# Shaping a minibinder around a methionine loop

A methionine sits in a loop of the target, a DUF7352 domain-containing protein, with a proline beside it. Together they offer a hydrophobic patch to a 90-residue minibinder. All structures and outcomes described here are computed predictions, and none has been measured.

Target sequence: MSKILKHYIMPSADVQHIEVPIGSQLISVIEQRDCIVVYALVDDPDREKEKVPVMCVGTGWDIKVPDDHYILRLIGTVKVGELVWHVLELQDINELPF

Starting binder: MSEYYVVKDGDNAYFYLEEQDYFYRLNENEGISVEKTFEEFLSKHDPDIEESIKEITKEELKEFVEEELEEQDDYKKELFKMLLKVIENQ

Predicted starting complex, target first:
Amino acid sequence: MSKILKHYIMPSADVQHIEVPIGSQLISVIEQRDCIVVYALVDDPDREKEKVPVMCVGTGWDIKVPDDHYILRLIGTVKVGELVWHVLELQDINELPF
Amino acid sequence: MSEYYVVKDGDNAYFYLEEQDYFYRLNENEGISVEKTFEEFLSKHDPDIEESIKEITKEELKEFVEEELEEQDDYKKELFKMLLKVIENQ
């Protein structure tokens, strides 16, 4: 049975990871109570967890994606106060599905 | 049940939030950084650092962050305020 669960994230110049059951998808990001919240669609909460690499960066920041990753997609952009944050899902090139 | 840990190493205070599985570095000159997972933190520090890890209460962590917030410039204050909200919602 699928569920949508939330995960808090903080702005950072570094790669962060969101732990979700294998096969889950990061589907959206919103501002909630001055926090940045990423939502995941979880098909099977009992599955083993994986760490999904993400970045949460500000407009105008230099974005340094590690050589062994690439930006898979934009999850979303949110405004918190006067600052705007972009949450990007990354893909580790060593963990590509065949 | 959420747990909170602090590690002090020189001028840095590192705070671990179990639900996020991250250490946050607080430094009087640099403010707040999202640092490393627990596993990554241990692999990057002297093995003896594990003996310095101390469990703290949520209230103790909030008080420390609030004190550090007052010392920060306006930009960093917003990040500290966001961190307080994350802690509150644990």

That methionine is target Met10, met at first by binder Tyr24 from strand 3 and by Met82 and Leu83 from helix 4. The helix also lies across the target's strands, while binder strands 3 and 4 reach target Ser12, Gln16 and His17. Each step mutates the incumbent, the best binder so far. Because every step changes several residues, its outcome belongs to the whole group.

## Helix 4 and the hydrophobic surface

Step 1 changes Tyr75 to Glu and Met82 to Ile. Think of this pair as a downgrade to predicted binding. In the incumbent's helix 4, Tyr75 rests on target Leu83, and Met82 nestles among target Met10, Pro11, Ile36 and Val80. The variant has no reliable pose, so its contacts are unknown, but a carboxylate and a stiffer, branched side chain may suit this greasy surface poorly.

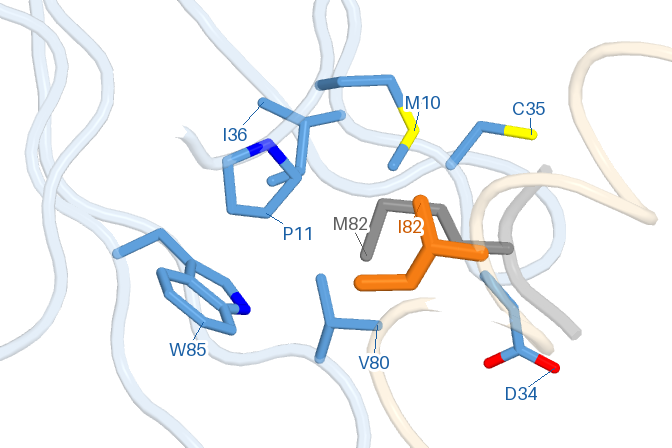
Met82 to Ile, with the old side chain gray, the new one orange, and target residues including Met10, Pro11, Ile36 and Val80 blue. Here and below, any dashes link polar atoms that lie close in one sampled model; the text goes by what most predictions agree on, which may be fewer bonds.

Step 2 assesses Leu79 to Lys with Val86 to Ile; this variant is predicted to bind less strongly than the incumbent. Binder Leu79 covers target Pro11 and Trp85, and binder Val86 meets target Tyr8. The new arrangement is uncertain, though burying lysine's charge against two rings is a plausible cost.

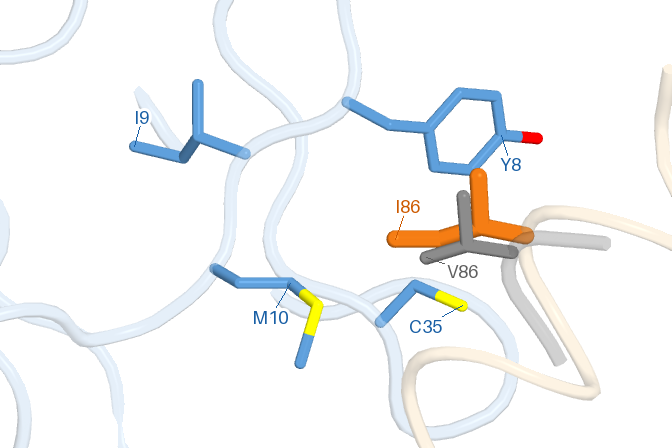
Val86 to Ile, beside target Tyr8, Ile9, Met10 and Cys35.

## The strands alongside the helix

In step 3, Val34 to Met with Tyr75 to His is detrimental to modelled binding. Binder Val34, on strand 4, sits against target Ser12 and Gln16. The variant cannot be placed confidently. Methionine may be too long here, and histidine offers target Leu83 a smaller, more polar ring than tyrosine does.

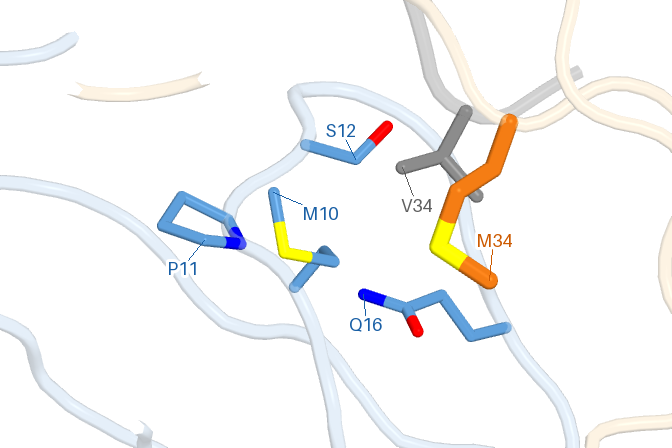
Val34 to Met, near target Met10, Pro11, Ser12 and Gln16.

With Val34 to Gln and Lys85 to His in step 4, predicted binding worsens. Lys85, on binder helix 4, forms a salt bridge with target Asp34 and leans on target Cys35. No dependable pose emerges, but a shorter, mostly neutral histidine is unlikely to keep that bridge, and glutamine adds length on strand 4.

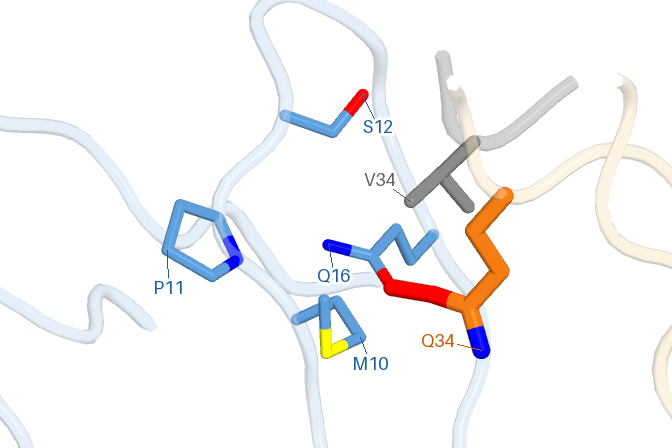
Val34 to Gln, with target Met10, Pro11, Ser12 and Gln16.

Step 5 takes Gln20 to Asp and Tyr22 to Phe. Basically, the pair pushes predicted binding downward. Gln20, in a binder loop, only grazes target Tyr8, whereas binder Tyr22 lies against target Gln16 and hydrogen-bonds to the backbone of target His17. The variant's placement is unresolved, but phenylalanine lacks the hydroxyl needed for that bond.

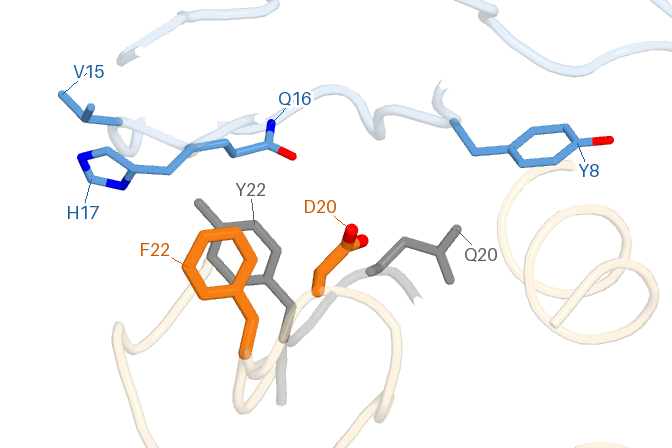
Tyr22 to Phe and Gln20 to Asp, near target Tyr8, Val15, Gln16 and His17.

Step 6 combines Gln20 to His, Tyr24 to Phe, Val34 to Arg and Lys85 to Glu. In this model, they appear to leave the binder worse at binding the target. Without a trustworthy pose, the effects around target Tyr8, Met10 and Ser12 cannot be read. One suspect is the charge reversal, which would set a glutamate opposite target Asp34; another is arginine's bulk.

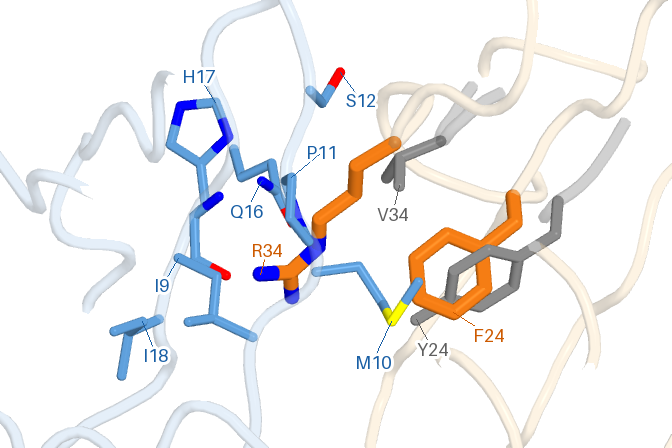
Val34 to Arg and Tyr24 to Phe, laid onto the incumbent's pose near target Met10, Ser12 and Gln16.

Step 7 turns Leu83 to Trp and Asn89 to Trp. Think of these as a downgrade to computed binding. On helix 4, Leu83 touches target Met10 and Asn89 touches target Tyr8. The variant finds no convincing position, perhaps because two large indole rings hold the helix away from the surface.

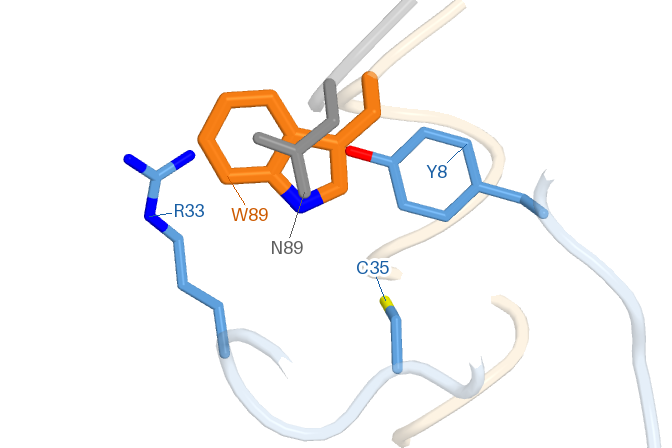
Asn89 to Trp, beside target Tyr8, Arg33 and Cys35.

Step 8 tests Tyr24 to Leu with Asn89 to Met; the variant is expected to bind less strongly than the incumbent. It removes an aromatic partner from target Met10 and a polar amide from beside target Tyr8, and its own contacts are uncertain. Methionine often settles well against aromatic rings, so leucine may be a poor substitute.

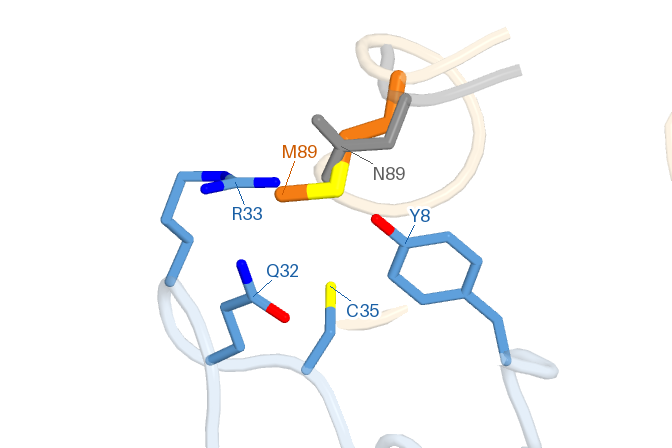
Asn89 to Met, near target Tyr8, Gln32, Arg33 and Cys35.

In step 9, Tyr22 to Glu with Tyr75 to Ser is detrimental to predicted binding. No clear pose results. Still, a charged glutamate cannot donate a hydrogen bond to the backbone at target His17, and serine is probably too short to cover target Leu83.

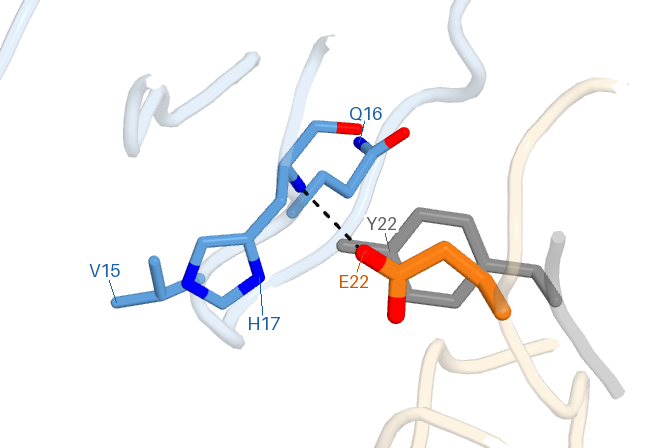
Tyr22 to Glu, beside target Val15, Gln16 and His17.

With Asp21 to Glu and Met82 to Leu in step 10, modelled binding worsens. Binder Asp21 pairs with target Lys51 but also lies near the like-charged target Glu19. A longer acid could upset that balance, and branched leucine may not fit where methionine does. Both ideas remain guesses, since the variant's pose is unreliable.

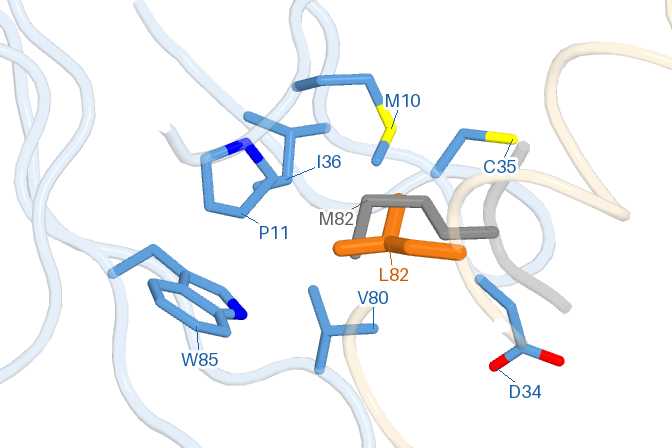
Met82 to Leu, among target Met10, Pro11, Ile36, Val80 and Trp85.

## Along the target loop and its flanks

Step 11 brings Ser33 to Gly, Val34 to Ala, Leu83 to Val and Val86 to Thr. Basically, the set pushes predicted binding far upward, and all four mutations enter the incumbent. The binder shifts its pose. Gly33 brushes target Ser12 and Asp14, where serine had no lasting contact, and Ala34 trades valine's packing for a hydrogen bond from its own backbone to target Asp14. Binder Val83 reaches target Pro11 as well as Met10, and Thr86 meets target Met10 instead of Tyr8.

Elsewhere, binder Phe15 and Ile32 close around target Met10, and binder Glu30 reaches target Trp61. The salt bridges from binder Asp21 and Lys85 are lost, as is the contact of binder Met82 with target Met10. Smaller side chains plausibly let the binder settle closer to the loop.

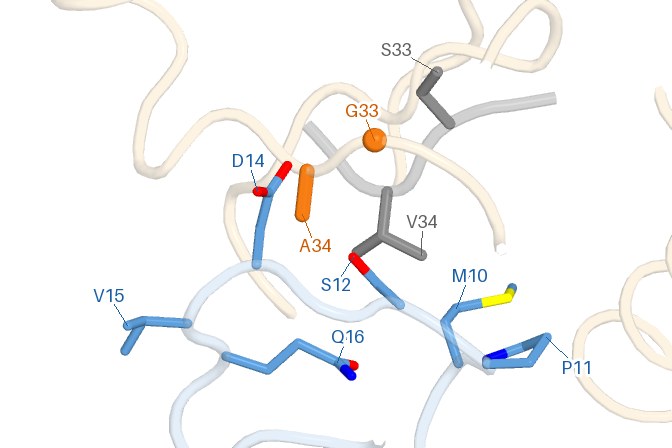
Val34 to Ala and Ser33 to Gly, near target Met10, Ser12, Asp14 and Gln16.

Step 12 changes Tyr22 to Gln and Ser43 to Lys. In this model, they appear to leave the binder better at binding the target, and both are kept. In the shifted pose, Tyr22 bonds to target His17 and to the backbone of target Val15. Gln22 bonds to the backbone of both and still lies against target Gln16, which suits an amide able to donate and accept. Binder Asp21 regains its salt bridge, while Ala34 and Thr86 add packing against target Asp14 and Tyr8, respectively. Position 43, on binder helix 1, has no steady contact in either form.

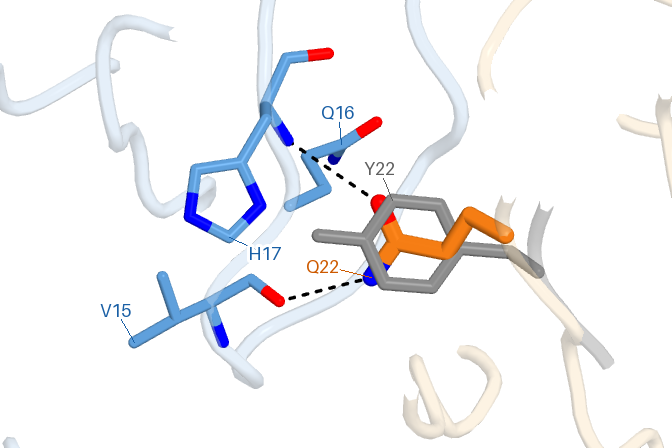
Tyr22 to Gln, beside target Val15, Gln16 and His17.

Step 13 makes Gln22 to Tyr, Ile32 to Phe, Met82 to Leu and Asn89 to Asp. Think of this set as a large downgrade to predicted binding. Binder Ile32 lies on target Met10 and Ser12, and its backbone bonds to target Pro11 and Ser12. Binder Met82 now contacts target Pro11, Ile36, Val80 and Trp85, and binder Asn89 meets target Tyr8, Arg33 and Cys35. Along with the bonds of Gln22, much of the interface is disturbed at once, and no credible pose remains to show which change matters.

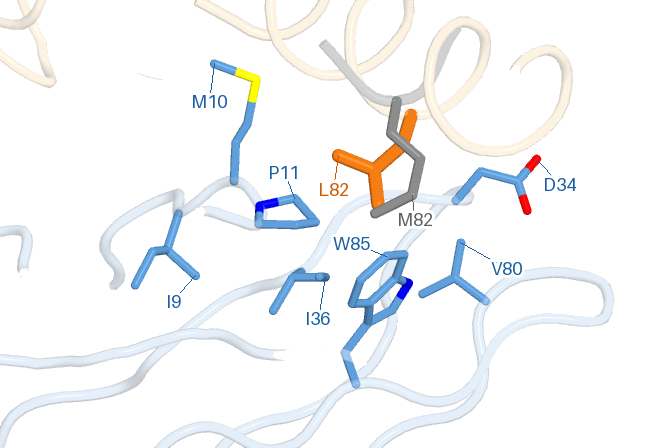
Met82 to Leu, with target Pro11, Ile36, Val80 and Trp85.

Step 14 assesses Glu28 to Val, Glu30 to Met, Ala34 to Gln and Glu78 to Gln; the variant is predicted to bind less strongly than the incumbent. Some changes look attractive: Val28 removes a like charge near target Asp14, Gln34 adds contacts with target Val15 and Gln16, and Gln78 bonds to the backbone of target Glu82. However, Met30 leaves target Trp61, binder Gln22 loses its bond to target Val15 and its packing on Gln16, and binder Leu79 slips off target Pro11. The new contacts may displace more valuable ones.

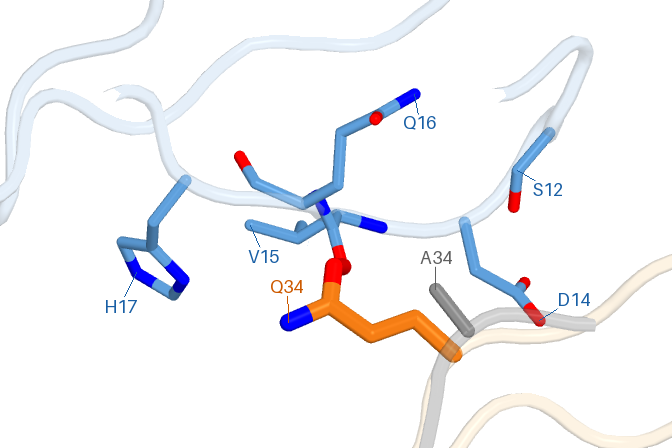
Ala34 to Gln, near target Ser12, Asp14, Val15 and Gln16.

In step 15, the loop pair Gln20 to Gly and Glu30 to Ile is detrimental to computed binding. Ile30 still rests on target Trp61, but glycine gives up the bond that Gln20 now makes to the backbone of target Tyr8. Although binder Ile32 gains packing on target Pro11, binder Leu79 loses it, and the bonds from binder Gln22 to target Val15 and binder Ala34 to target Ser12 disappear. A more flexible loop may contribute.

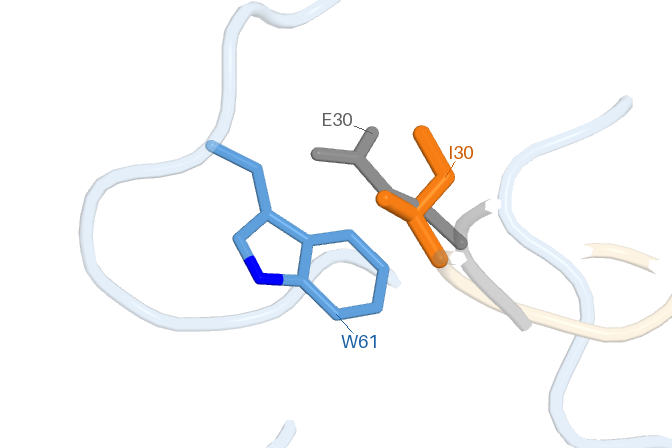
Glu30 to Ile, beside target Trp61.

With Ala34 to Val and Val83 to Tyr in step 16, predicted binding worsens sharply. The backbone of binder Ala34 bonds to target Ser12 and Asp14, and binder Val83 fits against target Met10 and Pro11. The variant cannot be positioned with confidence. Added bulk at these two sites may prevent a close approach to the loop.

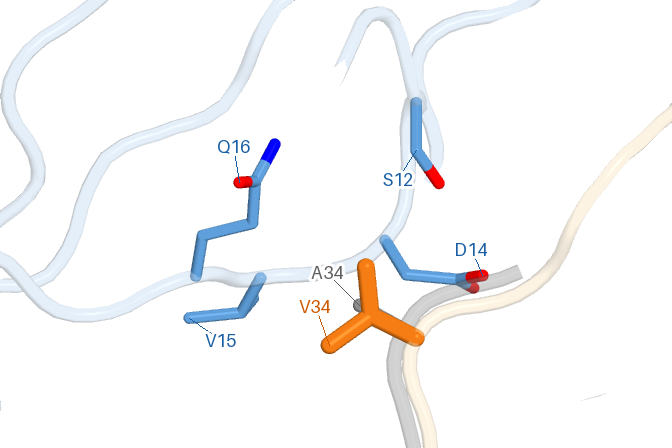
Ala34 to Val, near target Ser12, Asp14, Val15 and Gln16.

Step 17 takes Phe23 to Trp and Tyr24 to Phe, both on strand 3. Basically, they push predicted binding upward, and both are kept. Phe24 retains target Met10 and also reaches target Gln16, while position 23 has no steady target contact before or after. Binder Gln20 gains bonds to target Gln16 and the His17 backbone, binder Thr86 adds target Ile9, and binder Asn89 leaves target Cys35. The strand may sit a little differently. Phe24 also appears in the losing step 6, a reminder that a group's outcome is no verdict on each member.

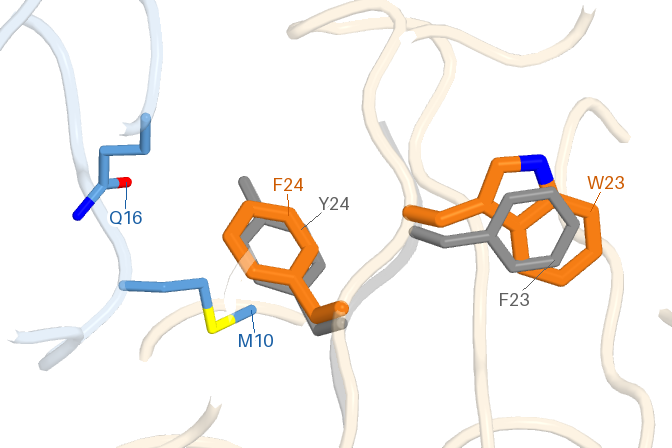
Tyr24 to Phe and Phe23 to Trp, with target Met10 and Gln16.

## The interface as a whole

The best design carries the mutations of steps 11, 12 and 17, giving Gln22, Trp23, Phe24, Gly33, Ala34, Lys43, Val83 and Thr86. It is predicted to bind far better than the start, and its interface is modelled with confidence.

Final binder: MSEYYVVKDGDNAYFYLEEQDQWFRLNENEGIGAEKTFEEFLKKHDPDIEESIKEITKEELKEFVEEELEEQDDYKKELFKMVLKTIENQ

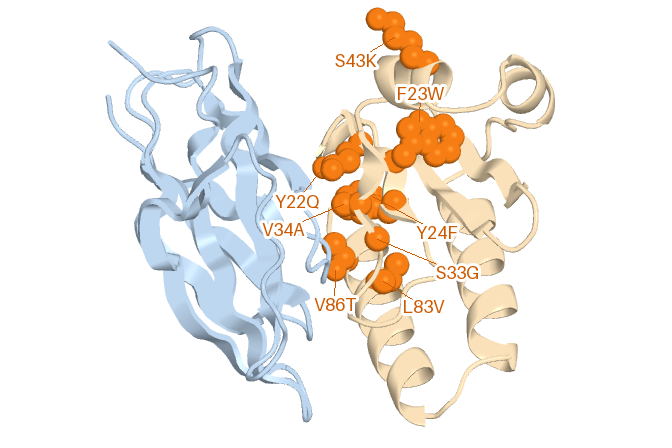
The final complex, with the target pale blue, the binder pale orange and the side chains that differ from the start as orange spheres.

The predictions favor a largely nonpolar enclosure for target Met10, built from binder Phe15, Phe24, Ile32, Val83 and Thr86. Binder Leu79 and the flexible Met82 extend it over target Pro11 and Trp85, while the ring of binder Tyr75 covers target Leu83. Small residues at binder positions 33 and 34 seem to let the backbone approach target Ser12 and Asp14.

Around this core, the favored side chains are polar. Binder amides at 20 and 22 bond along target Val15 to His17, and those at 89 and 90 meet target Arg33 and Tyr8. Binder Asp21, Arg25 and Lys85 pair with target Lys51, Asp14 and Asp34, respectively, and binder Glu30 rests on target Trp61.

Though no mutation is tested alone, the predictions disfavor combinations that add bulk at binder positions 34 or 83, put branched side chains at 82, or place charges at 75 or 79. They favor a close fit around the methionine loop, with hydrogen bonds to the target backbone beside it.